The target is a chemoreceptor zinc-binding domain-containing protein from Cytophagales, possibly a single domain of it.

Target sequence: MSNELKQDFETATVKHLLFKSKLRSFLHGSNTDEAPIRDPEVCLLGQWIRNHGLPVYGQLRETQQLDRQHRLVHQVASRLMDLKLAGRSEEALAGFAEIEAVSEKIVLLLQTMQQKLRNGA

Starting minibinder: NNPSMRRIALAALRVFVRHMRRRAARGPLSRASRRAFDEALAFLRRNAPEALEDEDEEEDPRVVNRILSLDDIAALNPSEMKFLYEEIMRRA

In silico complex, binder last:
């Protein structure tokens, strides 16, 4: 299996980490654009899932799970941003643990997809 | 251990610093922009000093562009860039 497969899943992983980084920055008080954090359609990983992941890798069960976890992580993020804007910053920061948990699942799903495709599954 | 992730993190940080330098060259920076630039350089010096030493041929920023556009990186504030670097390096 070529470097193309590896690069594809590295791309998806980094796009997810960008989302996570923007959310963390927002929760720590930075002035950052909310749309890529709140809207899965604006999120770069969301665009990758819709335009590439589902069409190309949709035969894998993990691709469907990835789409679900990605939508979940944006729902959680939106809730934390609302808490931050309501002045409940400590509660919002404490809630980042749920982002970490869902993000771990997203990264693991991407790794599992890559592994299955490399092994011919 | 993923050497590609290390390369991606360093390339993104270099693109960010280069963008800030070009912004500074176009005219005086606001106080906030100067602080952001100084913080980015201090961060790079502390966490990725090899990025300051690898100026061979001024690495084409297109290396990282396959993953994140130059506009996406250029739009980051220093806090976002710091967290992005940290997150990518956790996977390195």
């Amino acid at each position: 299996m070529s470097n193309e497969l590896k690069q594809d899943f590295e791309t998806a992983t980094v796009k997810h980490l960008l989302f996570k980084s923007k959310l963390r920055s927002f929760l720590h008080g930075s002035n950052t654009d909310e749309a890529p954090i709140r809207d899965p359609e604006v999120c770069l990983l969301g665009q990758w899932i819709r335009n590439h992941g589902l069409p190309v890798y949709g035969q894998l069960r993990e691709t469907q799970q990835l789409d679900r976890q990605h939508r979940l992580v944006h729902q959680v993020a939106s809730r934390l941003m609302d808490l931050k804007l309501a002045g409940r910053s400590e509660e919002a920061l404490a809630g980042f643990a749920e982002i970490e948990a869902v993000s771990e699942k997203i990264v693991l799903l991407l790794q599992t997809m890559q592994q299955k495709l490399r092994n011919g599954a | 251990n993923n050497p590609s992730m290390r390369r991606i993190a360093l390339a993104a940080l270099r693109v960010f610093v280069r963008h800030m330098r070009r912004r500074a060259a176009r005219g005086p920076l606001s106080r906030a922009s100067r602080r952001a630039f100084d913080e980015a350089l201090a961060f790079l010096r502390r966490n990725a000093p090899e990025a300051l030493e690898d100026e061979d041929e001024e690495e084409d920023p297109r290396v990282v562009n396959r993953i994140l556009s130059l506009d996406d990186i250029a739009a980051l504030n220093p806090s976002e860039m710091k967290f992005l670097y940290e997150e990518i390096m956790r996977r390195a």

Every structure and binding outcome described here was predicted by computer rather than measured.

The first variant changed binder leucine 76 to valine, in a loop where the leucine grazed target Leu18 and Lys22. Predicted binding was weaker, and the starting design stayed. Valine rested against target Leu18, but binder Met5, Ile67 and Phe83 each lost a contact. The shorter side chain may have supported the surrounding structure less well.

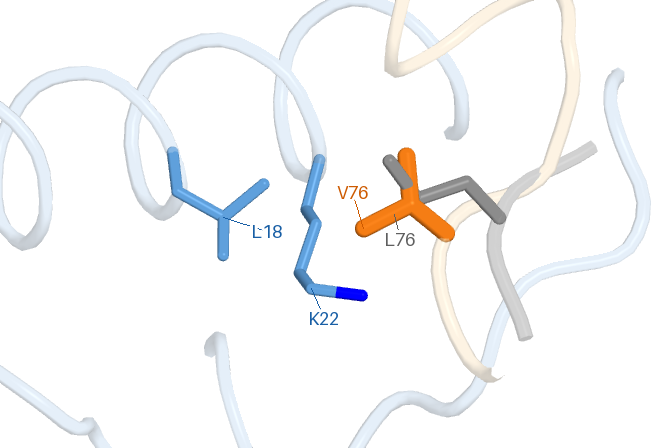
Leucine 76 to valine beside target Leu18 and Lys22, with the old side chain gray, the new one orange and target residues blue. Only one of the repeated predictions is pictured each time, with dashes for its possible hydrogen bonds; the description keeps to bonds found in a majority of the models.

Glutamate 87 to lysine altered the binder's fifth helix. The glutamate lay against target Leu17 and Lys20 and formed salt bridges with Lys20 and Arg24, although it was also near the like-charged Glu100. Predicted affinity fell sharply, and the swap was dropped. No reliable bound arrangement emerged, probably because a positive charge had replaced the partner of two positive target residues.

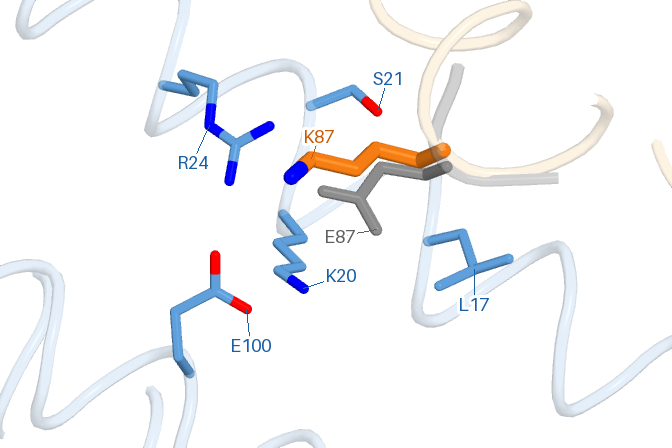
Glutamate 87 to lysine, laid onto the earlier pose, with target Leu17, Lys20, Ser21, Arg24 and Glu100.

In the binder's first helix, phenylalanine 16 to tyrosine added a hydroxyl to a ring with no lasting target contact. Predicted binding was stronger, making this the best design so far. Tyrosine also stayed clear of the target, but binder Leu68 and Leu76 both settled against target Leu18. The benefit was presumably indirect, through the way the binder held its loops.

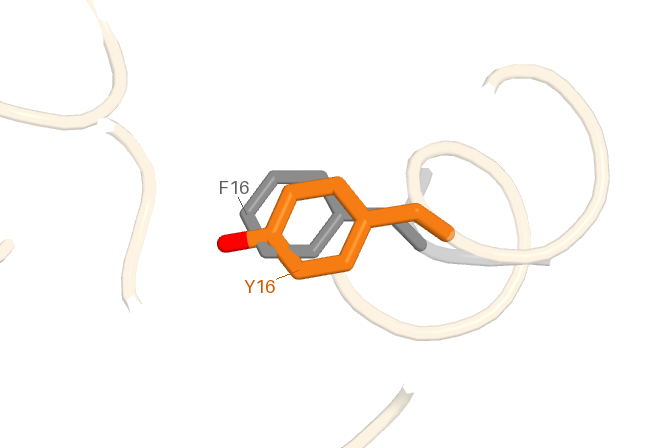
Phenylalanine 16 to tyrosine, with no target residue close enough to draw.

The next variant combined binder arginine 66 to threonine with arginine 91 to histidine. Arg66, in the third helix, touched target Gln7. Arg91, in the fifth, paired with target Glu104 and lay against Val107, close to the positive Lys20. The pair was predicted to be harmful and was not kept. Thr66 still touched target Gln7, while His91 reached only Leu17, and both binder loop leucines lost their packing with target Leu18. The missing salt bridge was a plausible cost, though neither swap was tested alone.

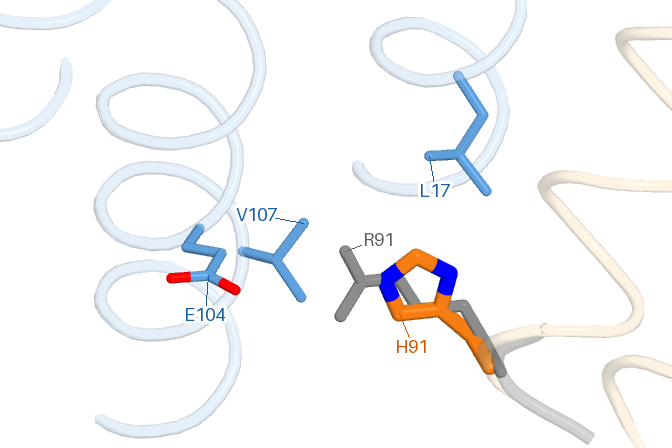
Arginine 91 to histidine, with target Leu17, Glu104 and Val107.

Binder arginine 90 to lysine kept the charge of a fifth-helix residue that bridged to target Glu100 while sitting near Lys20 and Arg24. Predicted affinity fell, so arginine stayed. Lysine made no persistent target contact. Binder Glu80 gained contacts with target Ser21 and Ser25, but binder Ser79 lost its hydrogen bonds to Ser25 and Ser30, and Met5 left target Thr13. Arginine's longer reach and broader charged group may have been needed to engage Glu100.

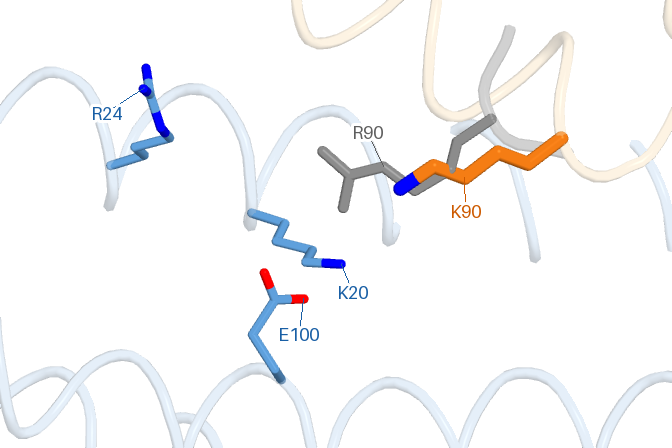
Arginine 90 to lysine, with target Lys20, Arg24 and Glu100.

Methionine 5 to arginine and isoleucine 8 to leucine came together in the binder's first helix. Met5 lay across target Glu10, Thr13 and Val14, while Ile8 brushed Glu10 and Val14. Predicted binding was much weaker, and both swaps were discarded. Arg5 only skimmed target Thr13, and Leu8 only Glu10. Hydrogen bonds from binder Ser4 and Phe83 disappeared, as did the Arg90 salt bridge. Losing the nonpolar cover over target Val14 was a likely cause, though the two swaps could not be separated.

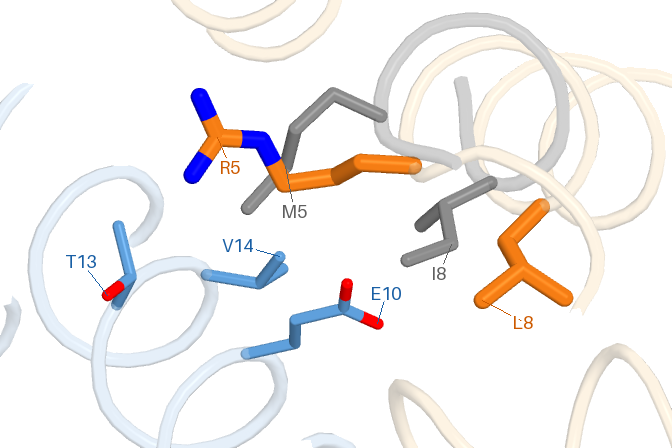
Methionine 5 to arginine and isoleucine 8 to leucine, with target Glu10, Thr13 and Val14.

Another variant paired glutamate 80 to lysine with isoleucine 88 to methionine, both in the binder's fifth helix. Glu80 formed a salt bridge with target Lys22 and a hydrogen bond with Thr32, and Ile88 lightly touched Val14 and Leu17. The combination was predicted to be very harmful and was set aside. The binder could not be placed with confidence. Repulsion between the new lysine and target Lys22 was the obvious suspect, but methionine may have contributed.

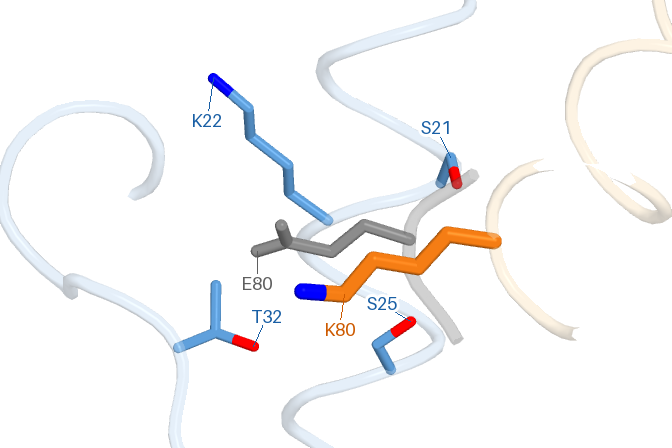
Glutamate 80 to lysine, with target Ser21, Lys22, Ser25 and Thr32.

The binder's third helix then received proline 61 to isoleucine and isoleucine 67 to histidine. Pro61 had no regular target contact, whereas Ile67 rested on target Thr11 and Val14. Predicted affinity rose, and both swaps joined Tyr16 in the best design so far. His67 lay against target Thr11 and hydrogen-bonded to it, while Ile61 stayed off the target. Binder Ile8 now covered target Val14, and binder Leu68 traded Leu18 for Lys15. Histidine may have suited the threonine's hydroxyl, but removing a proline could also have steadied the helix, so the credit belonged to the pair.

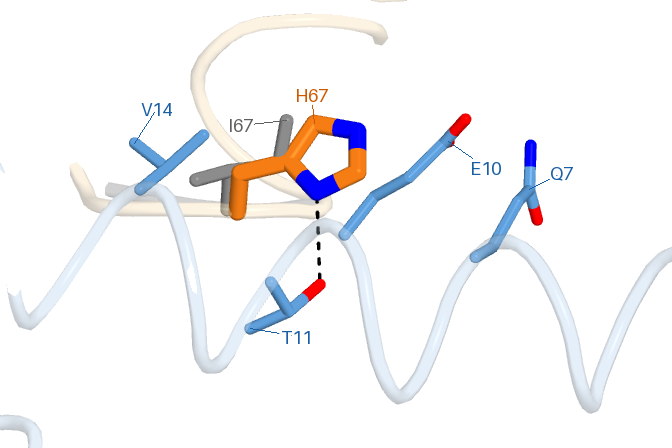
Isoleucine 67 to histidine, with target Gln7, Glu10, Thr11 and Val14.

Binder lysine 82 to arginine involved a fifth-helix position that did not engage the target. Predicted binding was essentially unchanged, and lysine was retained. Arginine found no partner either, although binder His67 picked up a contact with target Gln7. Trading one positive side chain for another outside the interface apparently mattered little.

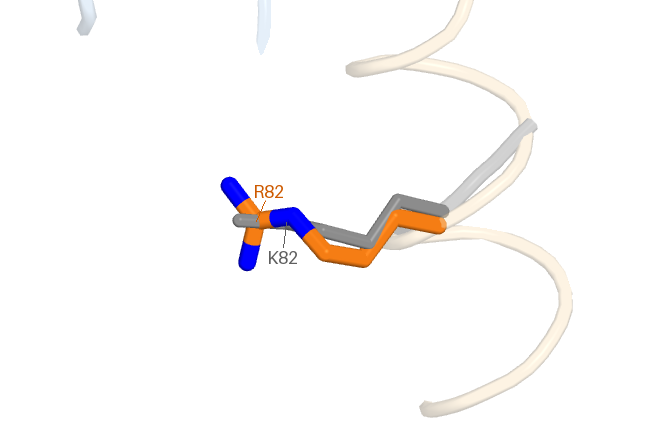
Lysine 82 to arginine, with no target residue near enough to show.

Leucine 84 to valine was tried with isoleucine 88 to lysine on the same binder helix. Leu84 sat against target Leu17 and Leu18 and shared a backbone-mediated hydrogen bond with Ser21, while Ile88 also contacted Leu17. Predicted affinity dropped steeply, and neither swap was carried forward. The model gave no dependable complex. Shortening one nonpolar side chain and charging the other probably spoiled the fit to the target's leucines, in unknown shares.

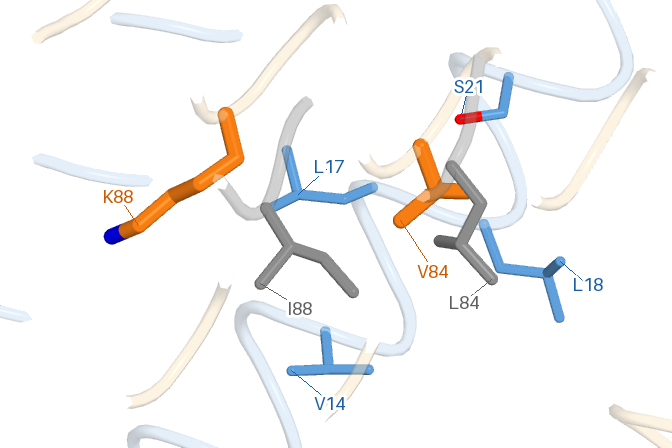
Leucine 84 to valine and isoleucine 88 to lysine, laid onto the earlier pose, with target Val14, Leu17, Leu18 and Ser21.

Binder leucine 13 to alanine trimmed a first-helix side chain that had no sustained contact with the target. The swap was predicted to be helpful, and this variant became the best design so far. Alanine made no contact either, and the interface showed no change that explained the gain. Alanine favors helices, so an effect on the binder's own fold was possible.

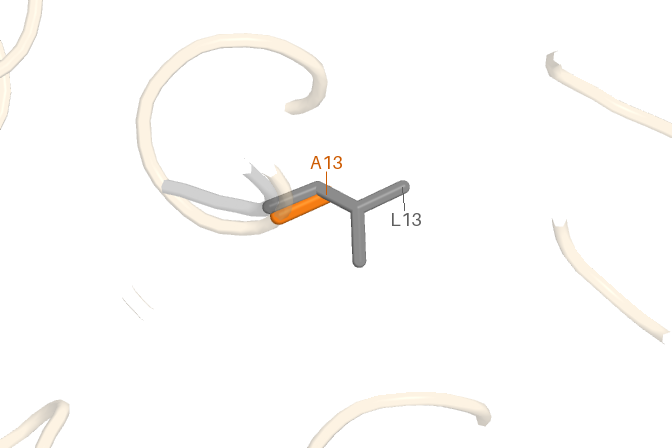
Leucine 13 to alanine, with no target residue within drawing range.

Glutamate 87 to histidine returned to the binder residue that touched target Leu17 and bridged Lys20 and Arg24. Predicted binding was far weaker, so glutamate stayed. Histidine kept only the Leu17 contact. Binder Asp72 reached target Leu18, but binder Met5 lost its hold on Thr13 and Val14, and His67 its packing on Thr11. Since histidine is mostly neutral, losing the negative charge seemed enough to do damage without reversing it.

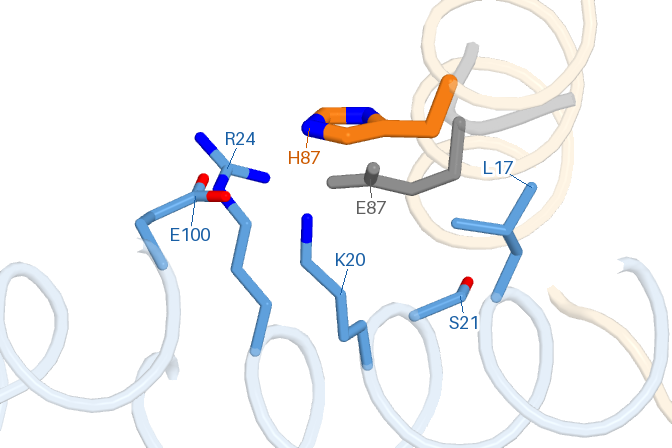
Glutamate 87 to histidine, with target Leu17, Lys20, Ser21, Arg24 and Glu100.

Binder arginine 66 to leucine was then combined with glutamate 87 to proline. Arg66 by now touched and hydrogen-bonded to target Gln7 and had a backbone hydrogen bond with Thr11, while Glu87 held its two salt bridges. Predicted affinity fell a long way, and the variant was dropped. Leu66 kept only the backbone bond, Pro87 had no stable contact, and binder Phe83 and Leu84 lost their hydrogen bonds with target Ser21. Proline removed the charge and may have distorted the helix, though leucine could have added to the loss.

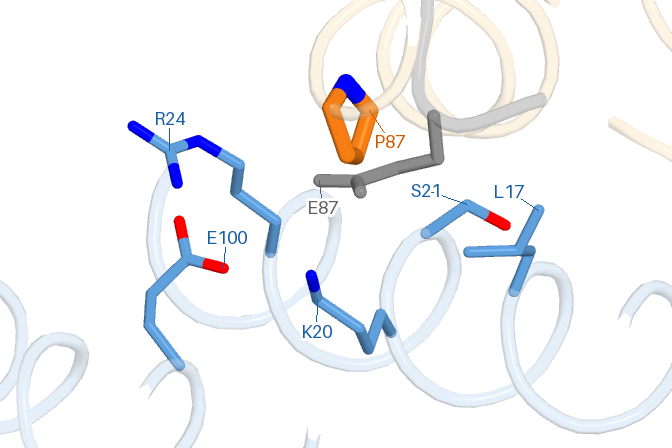
Glutamate 87 to proline, with target Leu17, Lys20, Ser21, Arg24 and Glu100.

Serine 4 to aspartate changed a residue in the binder's first helix that hydrogen-bonded to target Lys6 and Glu10. The swap was predicted to be harmless but brought no clear gain, and serine was kept. Aspartate formed a salt bridge with Lys6 while bringing its negative charge close to Glu10. Attraction and repulsion may have roughly cancelled.

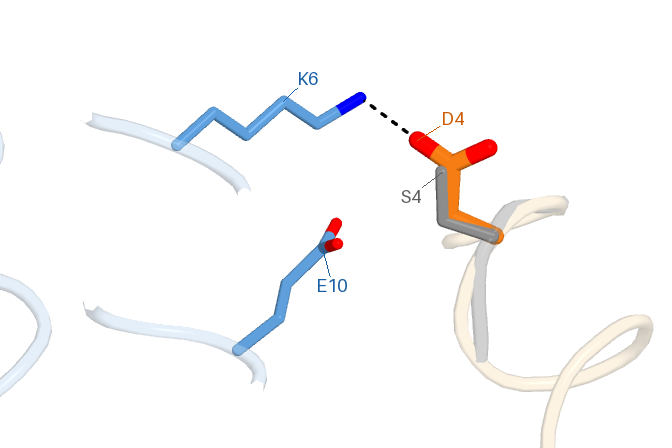
Serine 4 to aspartate, with target Lys6 and Glu10.

Binder leucine 76 to glutamate put a charge in the loop where leucine again only skirted target Leu18 and Lys22. Predicted binding was markedly weaker, and leucine remained. Glutamate formed no lasting contact, even with Lys22. Binder Leu68 regained target Leu18, but binder Glu80, Phe83 and Ile88 lost contacts with target Thr32, Ser21 and Leu17, respectively. Together with the valine result, this suggested that a full-sized nonpolar residue here helped position the fifth helix.

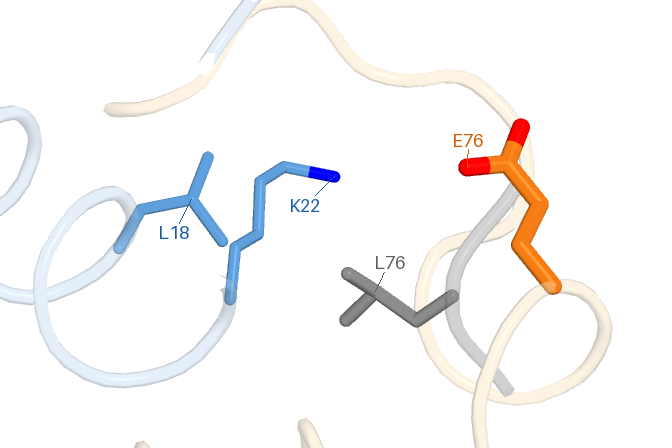
Leucine 76 to glutamate, with target Leu18 and Lys22.

Glutamate 86 to glutamine neutralized a residue on the binder's fifth helix that just brushed target Arg24. Predicted affinity held about level, and the swap was not adopted. Glutamine had no consistent target contact. Unlike its neighbor Glu87, this glutamate had formed no salt bridge, which probably made its charge dispensable.

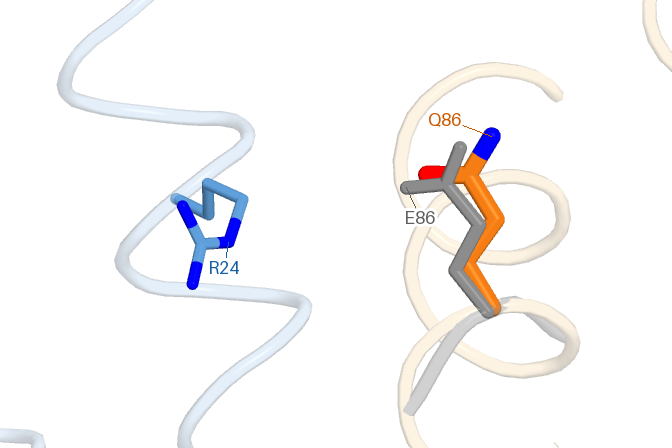
Glutamate 86 to glutamine, with target Arg24.

Binder glutamate 87 to isoleucine placed a nonpolar side chain where the acid had met target Leu17, Lys20 and Arg24. This was predicted to be severely harmful, and the best design so far stood. The binder shifted on the target, leaving isoleucine without a steady partner. Binder Met5 lost target Glu10, and binder Phe83 and Leu84 lost their hydrogen bonds with Ser21. As with the other replacements here, the missing carboxylate was the likeliest cause.

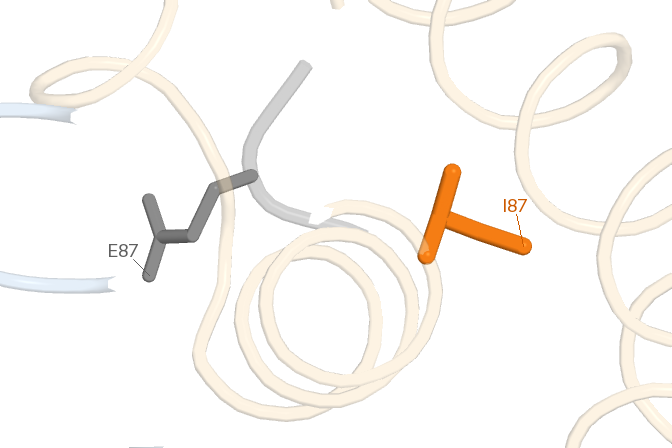
Glutamate 87 to isoleucine, with the old binder laid onto the new pose and no target residue close enough to draw.

The best design overall carried leucine 13 to alanine, phenylalanine 16 to tyrosine, proline 61 to isoleucine and isoleucine 67 to histidine. Its interface was modelled with confidence, and its predicted binding was far stronger than that of the starting design.

Final minibinder: NNPSMRRIALAAARVYVRHMRRRAARGPLSRASRRAFDEALAFLRRNAPEALEDEDEEEDIRVVNRHLSLDDIAALNPSEMKFLYEEIMRRA

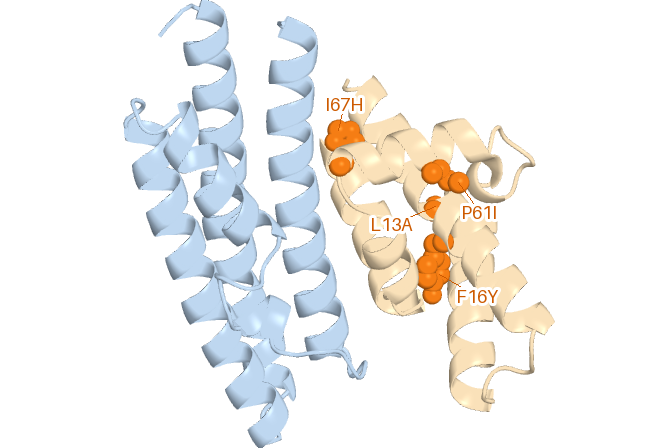
The final complex, with the target pale blue, the binder pale orange and side chains that differ from the start as orange spheres.

For this target, the predictions favored charge matching along the binder's fifth helix. The clearest need was glutamate at binder position 87, facing target Lys20 and Arg24. Arginine was preferred to lysine at 90, opposite target Glu100. Paired swaps gave less direct support for binder Glu80 at target Lys22 and binder Arg91 at target Glu104.

The predictions also favored nonpolar cover, with binder Met5 and Ile8 over target Val14, binder Leu84 and Ile88 at target Leu17, and leucine in the loop at binder position 76. Binder Phe83 lay across target Ser21, Arg24, Ser25 and His28, but was never varied. Binder Arg66 and His67 supplied hydrogen bonds to target Gln7 and Thr11.

The models argued against removing the salt bridges and against shortening or charging the nonpolar side chains at positions 5, 76, 84 and 88. Binder positions 4, 82 and 86 tolerated the modest swaps tried. Three of the four retained swaps made no steady target contact, so positions that may shape the binder's own fold also deserved attention.